A binder for this site on a bacterial histidine kinase faces a mixed chemical problem. The target's helices expose oily phenylalanine, leucine and isoleucine side chains, with charged ones close beside them. Covering that surface means pushing water aside while still offering partners to the polar groups that end up buried.

The target sequence is: MKEQPNLNYIKELAGDDIDFENRFIAIVKEEFPVEKDTYVGYIEQELPRAASEIVHKLKHKFNILSMEGAYKFAVTYEERLREGNTEMDMDFRKILETIETYLKTI

The starting binder is an antibody Fv: VH: QVQLVQSGAEVKKPGASVKVSCKASGYTDDYYAFNWMRQAPGQGLEWMGWILVYFGAPKYADKFQGRVTFTLDTSISTAYMELSRLRSDDTAVYYCARSDLFQGRLDYWGQGTLVTVSS VL: DVVMTQSPLSLPVTLGQPASISCRSSQSLLGSNRNNYLHWYLQKPGQSPQLLIYKISNRASGVPDRFSGSGSGTDFTLKISRVEAEDVGVYYCMQSKKTLFTFGQGTKLEIK

Computed backbone of the complex, before any changes:
């Protein structure tokens, strides 16, 4: 996947307000690991409808981290999960791992 | 589906404060902002600022910094704009509007609240 | 602040004829994701503004295809291919690239 997470969206939204920028980053770093673990838990429990609710939250974090392609993928996956379909799980987890690694570097 | 309903018209004297409410319905998540605009009689639209629902952070246009406060009551999906030390040139229709956190477009607008400031 | 300048400010048009409104920004509205954060609104007489076009050329839901937007960077245009009576009102461009959002002055479209 050519797309990589970055802070461009957050920086554009914050403008010159560095405190706003730092608070936004901190919230994403705090929430993402919990949401990732919750998603994995629901998949392992075979609860695709519950997983779709977490994917709804996670897709917004993809946009926050400037990953439009991942966002579009997640929109499709969210709908598949509502239908009970988990076939996109492996590719979705790859996105989550990419983001997890990135968040540790910032 | 998404609707924004504002509080009714207000008449105030110079030096007073006004608090306008904007209640949202039909939302499914927190990833949006309430934006506040005003429009003086016969004039164009002026952006006053916004407040992000996601973590409750306001941003104000420089012109209003120090006189305006945006707050939220998320339990009733309602945003508030309070403007203090009113002057006659604050007479305007005040609008709230929603922007998606990521798009910045104002896709849903309230009906407007006329605030008249007269001595 | 990003200054948005509309032209013309007054636009009388004959029913059925095309109309064109220009909007210029003092800074590029191109974001890092290659989106241009330029939007168009219509305020019909006695109504709140409503979204017409977002990110230069995307029509909002329910907006007829006779409305189109174009441009890039700092120079943008809204076109109406055939003006109808319901198109009367004031048109505003707005930038949302910088968090201190700004509107153009408005263009009043009237049927002559």
């Amino acid at each position: 996947m050519k797309e990589q997470p970055n802070l461009n969206y957050i920086k554009e939204l914050a403008g010159d307000d560095i405190d706003f920028e730092n608070r936004f980053i901190a919230i994403v770093k705090e929430e993402f690991p919990v949401e990732k673990d919750t998603y994995v838990g629901y998949i392992e429990q075979e609860l695709p409808r519950a997983a779709s609710e977490i994917v709804h939250k996670l897709k917004h974090k993809f946009n926050i981290l400037s990953m439009e392609g991942a966002y579009k993928f997640a929109v499709t996956y969210e709908e598949r999960l509502r239908e009970g379909n988990t076939e996109m799980d492996m590719d979705f987890r790859k996105i989550l791992e990419t983001i997890e690694t990135y968040l540790k570097t910032i | 589906q998404v609707q924004l309903v504002q509080s009714g018209a207000e008449v105030k004297k110079p030096g007073a404060s006004v608090k306008v409410s904007c209640k949202a319905s039909g939302y499914t998540d927190d990833y949006y902002a309430f934006n506040w605009m005003r429009q003086a009689p016969g004039q164009g639209l002026e952006w006053m600022g916004w407040i992000l629902v996601y973590f409750g952070a306001p941003k104000y246009a420089d012109k209003f910094q120090g006189r305006v406060t945006f707050t939220l009551d998320t339990s009733i999906s309602t945003a508030y704009m309070e403007l203090s030390r009113l002057r006659s040139d604050d007479t305007a229709v005040y609008y709230c509007a929603r922007s998606d956190l990521f798009q910045g477009r104002l896709d849903y607008w309230g009906q407007g609240t006329l605030v008249t400031v007269s001595s | 602040d990003v200054v948005m300048t509309q032209s013309p400010l007054s636009l009388p048009v004959t029913l059925g004829q095309p109309a064109s409104i220009s909007c210029r920004s003092s800074q590029s509205l191109l974001g890092s994701n290659r989106n241009n954060y330029l939007h168009w609104y219509l305020q019909k007489p006695g109504q709140s503004p409503q979204l017409l076009i977002y990110k230069i050329s995307n029509r909002a839901s329910g907006v007829p295809d006779r409305f189109s937007g174009s441009g890039s960077g700092t120079d943008f245009t809204l076109k109406i291919s055939r003006v109808e009576a319901e198109d009367v009102g004031v048109y505003y461009c707005m930038q949302s690239k910088k968090t201190l959002f700004t509107f153009g002055q408005g263009t009043k479209l009237e049927i002559k």

Every structure and outcome here is computed, with effects on binding judged from modelled interfaces rather than measured. Binder residues are marked HC for heavy chain or LC for light chain, unmarked residues belong to the target, and numbering runs sequentially along each chain.

At the start, CDR-H2 lies against the target's F20, F24 and I27, CDR-H3 reaches Y9 and I64, and CDR-L1 meets N8 and E12. Each variant is built on the best design so far, called the template, and compared with it.

What happens with HC L52->W in CDR-H2? The variant ranks worse. The leucine rests against F20, but with tryptophan the binder has no reliably predicted placement. The much larger ring may not fit, though there are no new contacts to check that against.

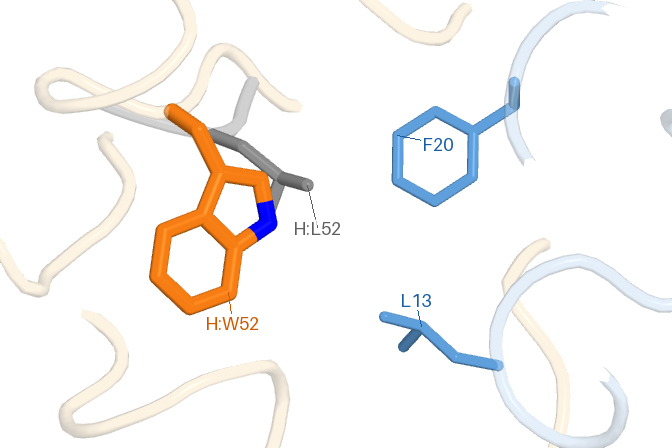
HC L52->W beside target L13 and F20, with the old side chain in gray, the new one in orange and target residues in blue. In every panel, a dashed line is a polar contact in that particular model; only those that persist from model to model count as bonds in the text.

How about HC K59->F in CDR-H2 with LC T99->Y in CDR-L3? This pair is predicted to bind worse. The lysine forms a salt bridge with D17, and the threonine grazes E12, L13 and A14. Phenylalanine cannot replace that charge pairing, which is one possible cost, but the variant's pose is too uncertain to blame either change.

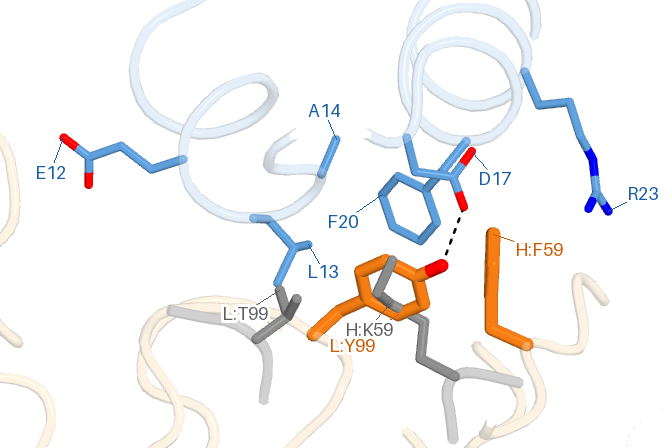
HC K59->F and LC T99->Y with target E12, L13, A14 and D17.

What does LC N33->Q do in CDR-L1? It ranks better and becomes the template. Glutamine carries the same amide as asparagine on a slightly longer arm. The old side chain only brushes E68 and the new one holds no consistent contact, so the contacts leave this gain unexplained.

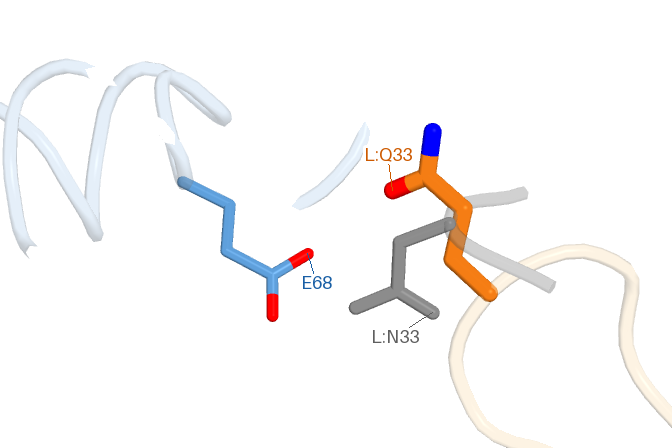
LC N33->Q near target E68.

How does CDR-H2 take HC L52->V together with HC Y54->R? Predicted binding is worse. Valine still meets F20, although HC A57 loses touch with it. The tyrosine lies against F24, I27 and E31 and hydrogen bonds to E31 and K61, whereas arginine keeps I27 and makes a salt bridge with E31. That charge pair may be a poor trade for the ring's packing, but the shorter valine could contribute too.

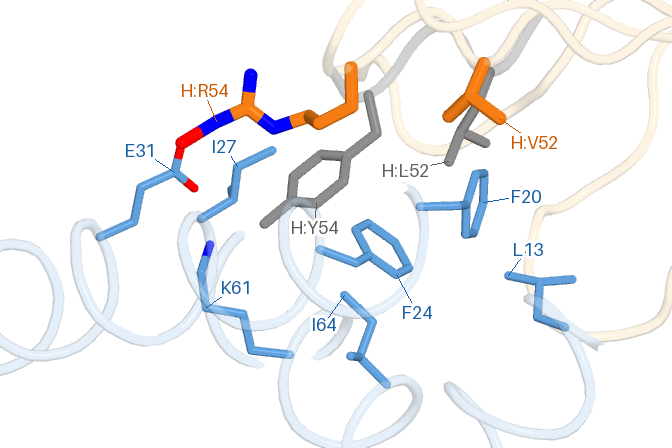
HC L52->V and HC Y54->R with target F20, F24, I27, E31 and K61.

And HC F55->W, in the same loop? It ranks below the template. Phenylalanine sits against F20, R23, F24 and I27. Tryptophan keeps F24 and I27, but leaves the others to reach I64 and hydrogen bond to E31. Meanwhile HC Y54 comes away from F24 and I27, and HC W50 from F20, suggesting that the bigger ring finds room at its neighbours' expense.

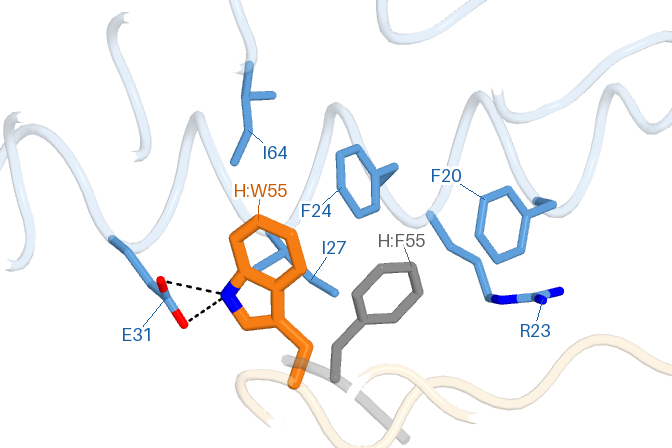
HC F55->W among target F20, R23, F24, I27, E31 and I64.

What comes of pairing HC K59->Y with LC R34->E in CDR-L1? The variant ranks far worse. In the template, the lysine pairs with D17 and hydrogen bonds to the A14 backbone, while the arginine leans on Y9. No dependable pose emerges for the variant. Removing positive charges and adding a negative one plausibly suits this acidic stretch of the target poorly.

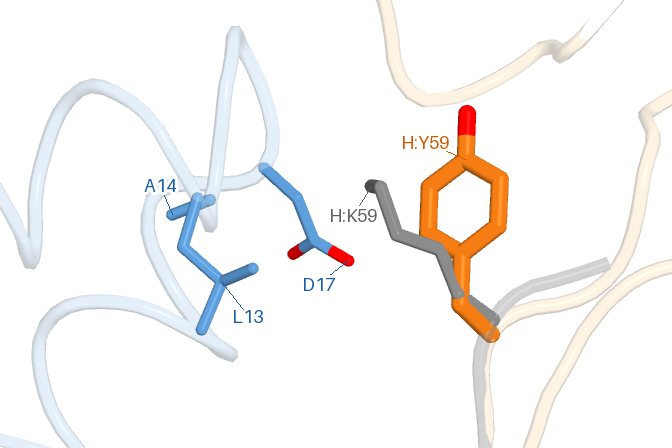
HC K59->Y near target L13, A14 and D17, with the variant laid onto the earlier design's pose.

Where do HC F55->I and LC R34->G leave the design? It ranks about the same, so the template stays. Isoleucine retains the packing against F20, F24 and I27, though not R23. Glycine has no side chain to take over the arginine's contact with Y9, which HC L101 now packs against. Both changes could be neutral, or their effects could cancel.

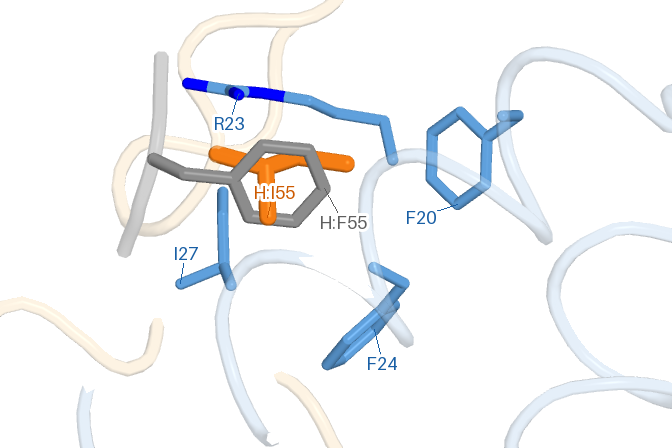
HC F55->I with target F20, R23, F24 and I27.

What about HC F55->I alone? It is predicted to bind better and is carried forward. Isoleucine covers F20, F24 and I27 as phenylalanine does, and a backbone hydrogen bond replaces the packing against R23. Given the tryptophan result, a compact hydrophobic side chain seems to suit this helical face better than a ring. The comparison also suggests that LC R34->G offsets the benefit in the previous variant.

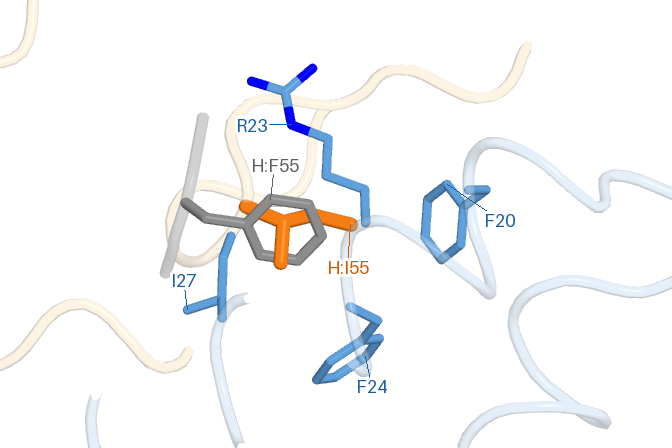
HC F55->I beside target F20, R23, F24 and I27.

Does anything shift with HC G104->R in CDR-H3 plus LC T99->L? The ranking is essentially unchanged, and neither is adopted. Where glycine has no lasting contact, arginine forms a salt bridge with E12 and touches L13. Leucine meets L13 just as threonine does. The added contacts may be balanced by the cost of stripping water from charges or of fitting more bulk near L13.

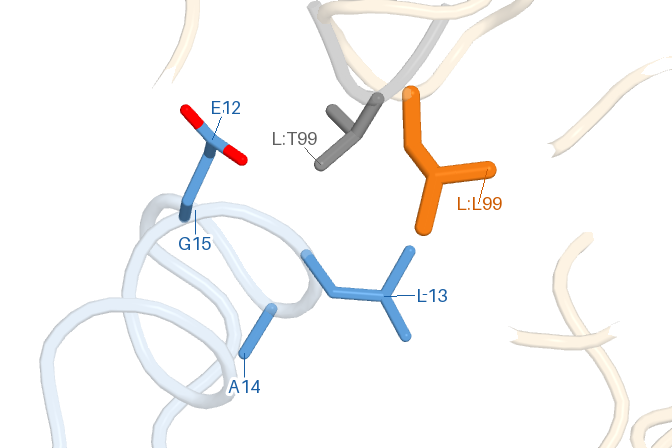
LC T99->L with target E12, L13, A14 and G15.

How do HC I55->Q and LC T99->A fare? Together they are predicted to bind far worse. The template's isoleucine covers F20, F24 and I27 and its threonine touches L13, while the variant cannot be placed with confidence. A polar amide facing that oily patch is a reasonable suspect, although the alanine's share is unknown.

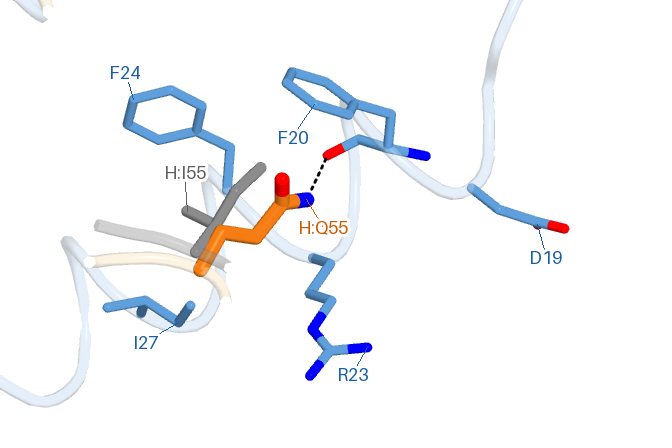
HC I55->Q near target F20, R23, F24 and I27.

What if the light chain takes LC R34->F and LC T99->G? This variant ranks better, and both changes enter the template. In the outgoing template, the arginine touches E68 and hydrogen bonds to the N63 backbone. Phenylalanine instead settles against Y9 and S66. Glycine reduces the threonine's packing on L13 to a light brush with E12 and L13, and HC W50 regains F20. Aromatic packing with Y9 may help, but so may the room glycine leaves.

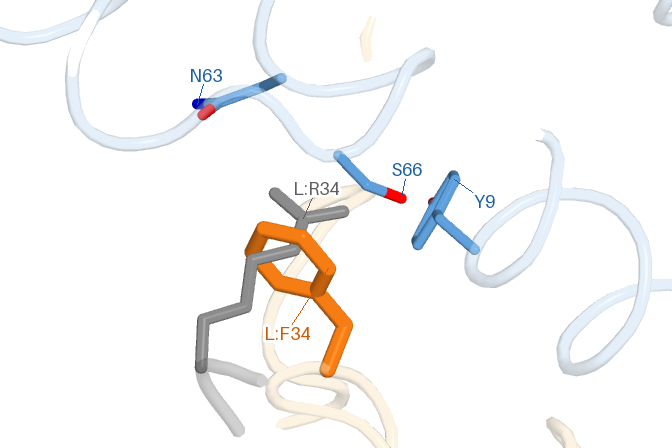
LC R34->F with target Y9, N63 and S66, the old binder laid onto the new pose.

What follows from HC P58->F in CDR-H2 and HC L101->Y in CDR-H3? The design ranks worse. Proline only skims F20, and phenylalanine finds no stable partner. Leucine spans Y9, F24 and I64, while tyrosine keeps just the packing and backbone hydrogen bond with Y9. HC K59 also loses its bond to A14. Giving up leucine's reach across the hydrophobic surface may matter, as may losing proline's restraint on the loop.

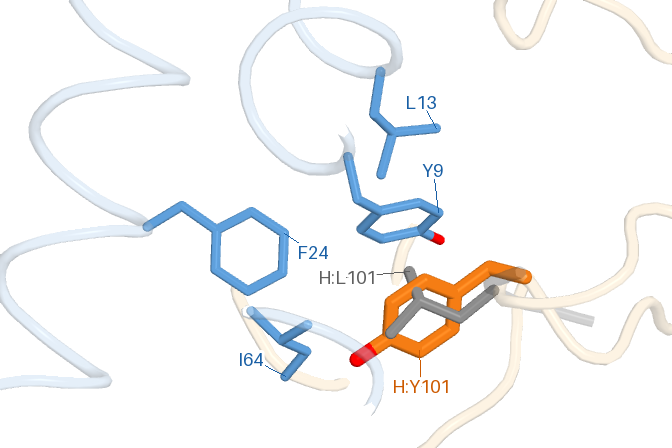
HC L101->Y among target Y9, L13, F24 and I64.

What is the effect of HC Y54->D by itself? Predicted binding is far worse. Tyrosine's packing against F24, I27 and E31 disappears, along with its hydrogen bonds to E31 and K61. Aspartate scarcely reaches I27, and HC I55 loses F20. The short acid probably fails twice over, leaving oily surface uncovered and bringing negative charge toward E31.

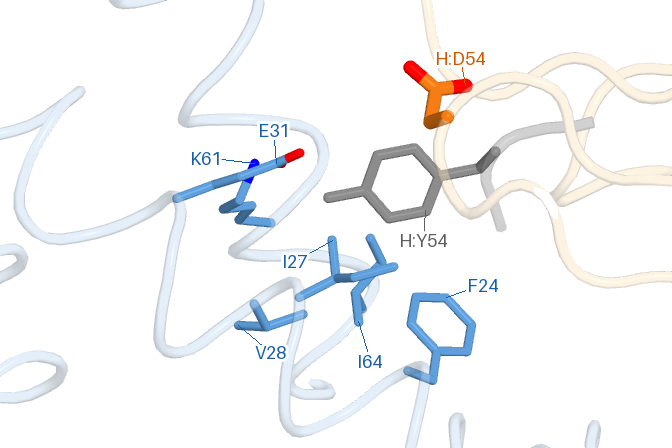
HC Y54->D with target F24, I27, E31 and K61.

How about HC Y54->L, joined by HC Y31->K in CDR-H1? This ranks far worse than the template. Leucine holds only F24 and cannot make tyrosine's side-chain hydrogen bonds to E31 and K61. In CDR-H1, lysine keeps H60 but loses I64, and its charge may be unwelcome near K57 and K61. Hydrophobicity alone may be insufficient at HC position 54, though either change could drive the drop.

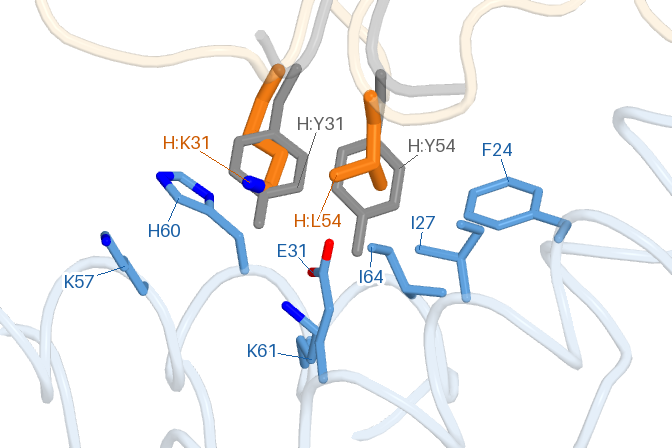
HC Y54->L and HC Y31->K with target F24, E31, K57, H60, K61 and I64.

What do HC L101->R and LC F34->K bring? The variant is predicted to bind far worse. Arginine abandons leucine's contacts with Y9, F24 and I64, instead touching and hydrogen bonding to N63. Lysine gives up phenylalanine's contacts with Y9 and S66 and gains nothing steady. Both swap a hydrophobic side chain for a charged one, so lost packing around Y9 is a likely cause.

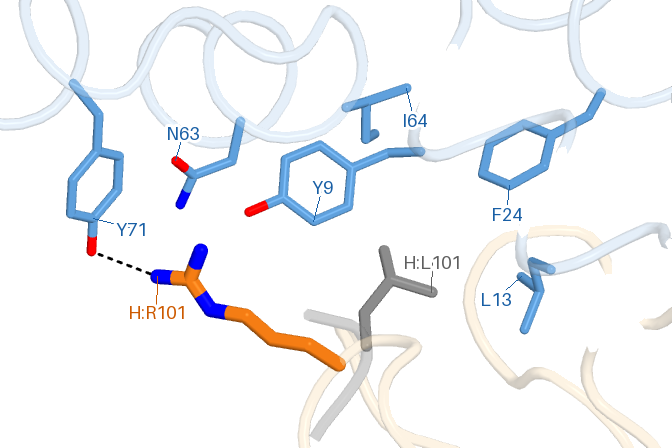
HC L101->R near target Y9, F24, N63 and I64.

How does CDR-L1 respond to LC N35->Y and LC N36->H? The variant ranks about level with the template and is set aside. LC N35 touches Y9 and LC N36 hydrogen bonds to E12, whereas neither replacement engages the target consistently. LC F34 also loses Y9. The contacts do not explain why these losses cost so little.

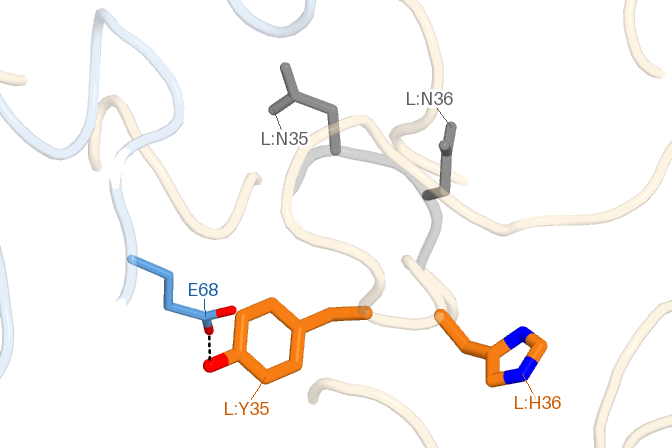
LC N35->Y and LC N36->H near target E68, with the old binder laid onto the new pose.

What happens when CDR-H2 receives HC A57->I and HC P58->G? It ranks worse. Isoleucine keeps alanine's contact with F20 and adds R23, glycine loses proline's faint touch on F20, and LC F34 leaves S66. Both variants that replace this proline rank worse, hinting that it supports the loop's shape, but neither tests it alone.

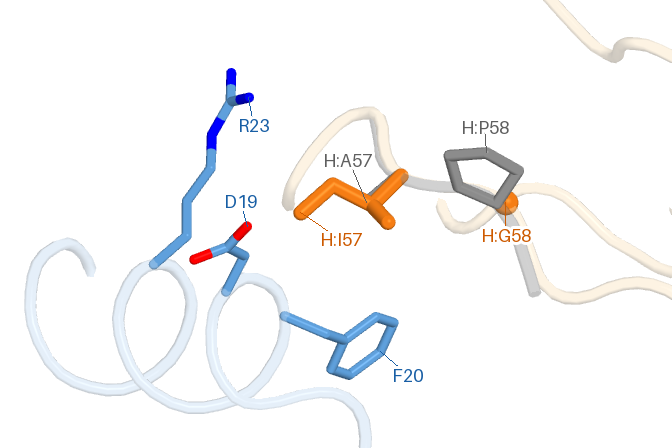
HC A57->I and HC P58->G with target D19, F20 and R23.

And HC G104->R, this time with LC G31->N in CDR-L1? The pair is predicted to bind better and becomes the template. Neither glycine has a steady contact, nor does the new asparagine, but arginine again forms a salt bridge with E12. Elsewhere, LC Q33 gains a hydrogen bond to N8 and LC K98 a backbone hydrogen bond to E12, while LC F34 loses S66. This polar network may explain the gain. Arginine cannot take sole credit, since it brings no net benefit alongside LC T99->L in an earlier template.

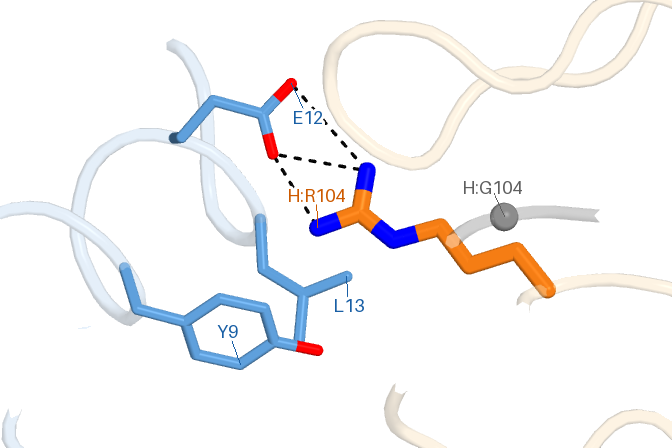
HC G104->R with target Y9, E12 and L13.

That variant is the best overall, carrying HC F55->I, HC G104->R, LC G31->N, LC N33->Q, LC R34->F and LC T99->G. It ranks far better than the starting design, and its interface is predicted with moderate confidence.

Its sequence is: VH: QVQLVQSGAEVKKPGASVKVSCKASGYTDDYYAFNWMRQAPGQGLEWMGWILVYIGAPKYADKFQGRVTFTLDTSISTAYMELSRLRSDDTAVYYCARSDLFQRRLDYWGQGTLVTVSS VL: DVVMTQSPLSLPVTLGQPASISCRSSQSLLNSQFNNYLHWYLQKPGQSPQLLIYKISNRASGVPDRFSGSGSGTDFTLKISRVEAEDVGVYYCMQSKKGLFTFGQGTKLEIK

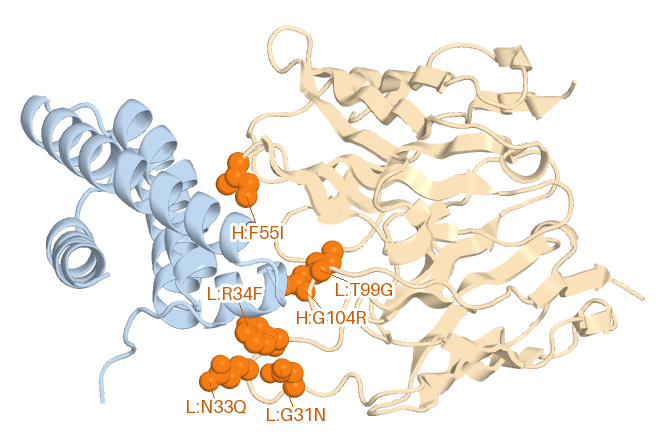
The whole final complex, with the target in pale blue, the binder in pale orange and side chains that differ from the start as orange spheres.

The predictions favor a closely fitted hydrophobic centre over F20, F24, I27 and I64. The clearest evidence comes from single changes in CDR-H2. At HC position 54, tyrosine supplies both a ring for packing and a hydroxyl for E31 and K61. At HC position 55, isoleucine outranks phenylalanine, which outranks tryptophan, and HC position 52 prefers leucine to tryptophan. Paired changes support, less directly, keeping HC L101 across Y9, F24 and I64, HC Y31 against H60 and I64, and HC P58 in the loop. The aromatic HC W50 and HC F102 also line the modelled interface, but are never varied.

Around that centre, the favored design offers polar partners: HC R104 for E12, HC K59 for the A14 backbone and LC Q33 for N8. It also combines an aromatic LC F34 against Y9 with a minimal LC G99. The predictions argue against oversized rings in CDR-H2, against trading HC K59 for an aromatic residue, and above all against charged or strongly polar replacements for the side chains that cover the target's oily face.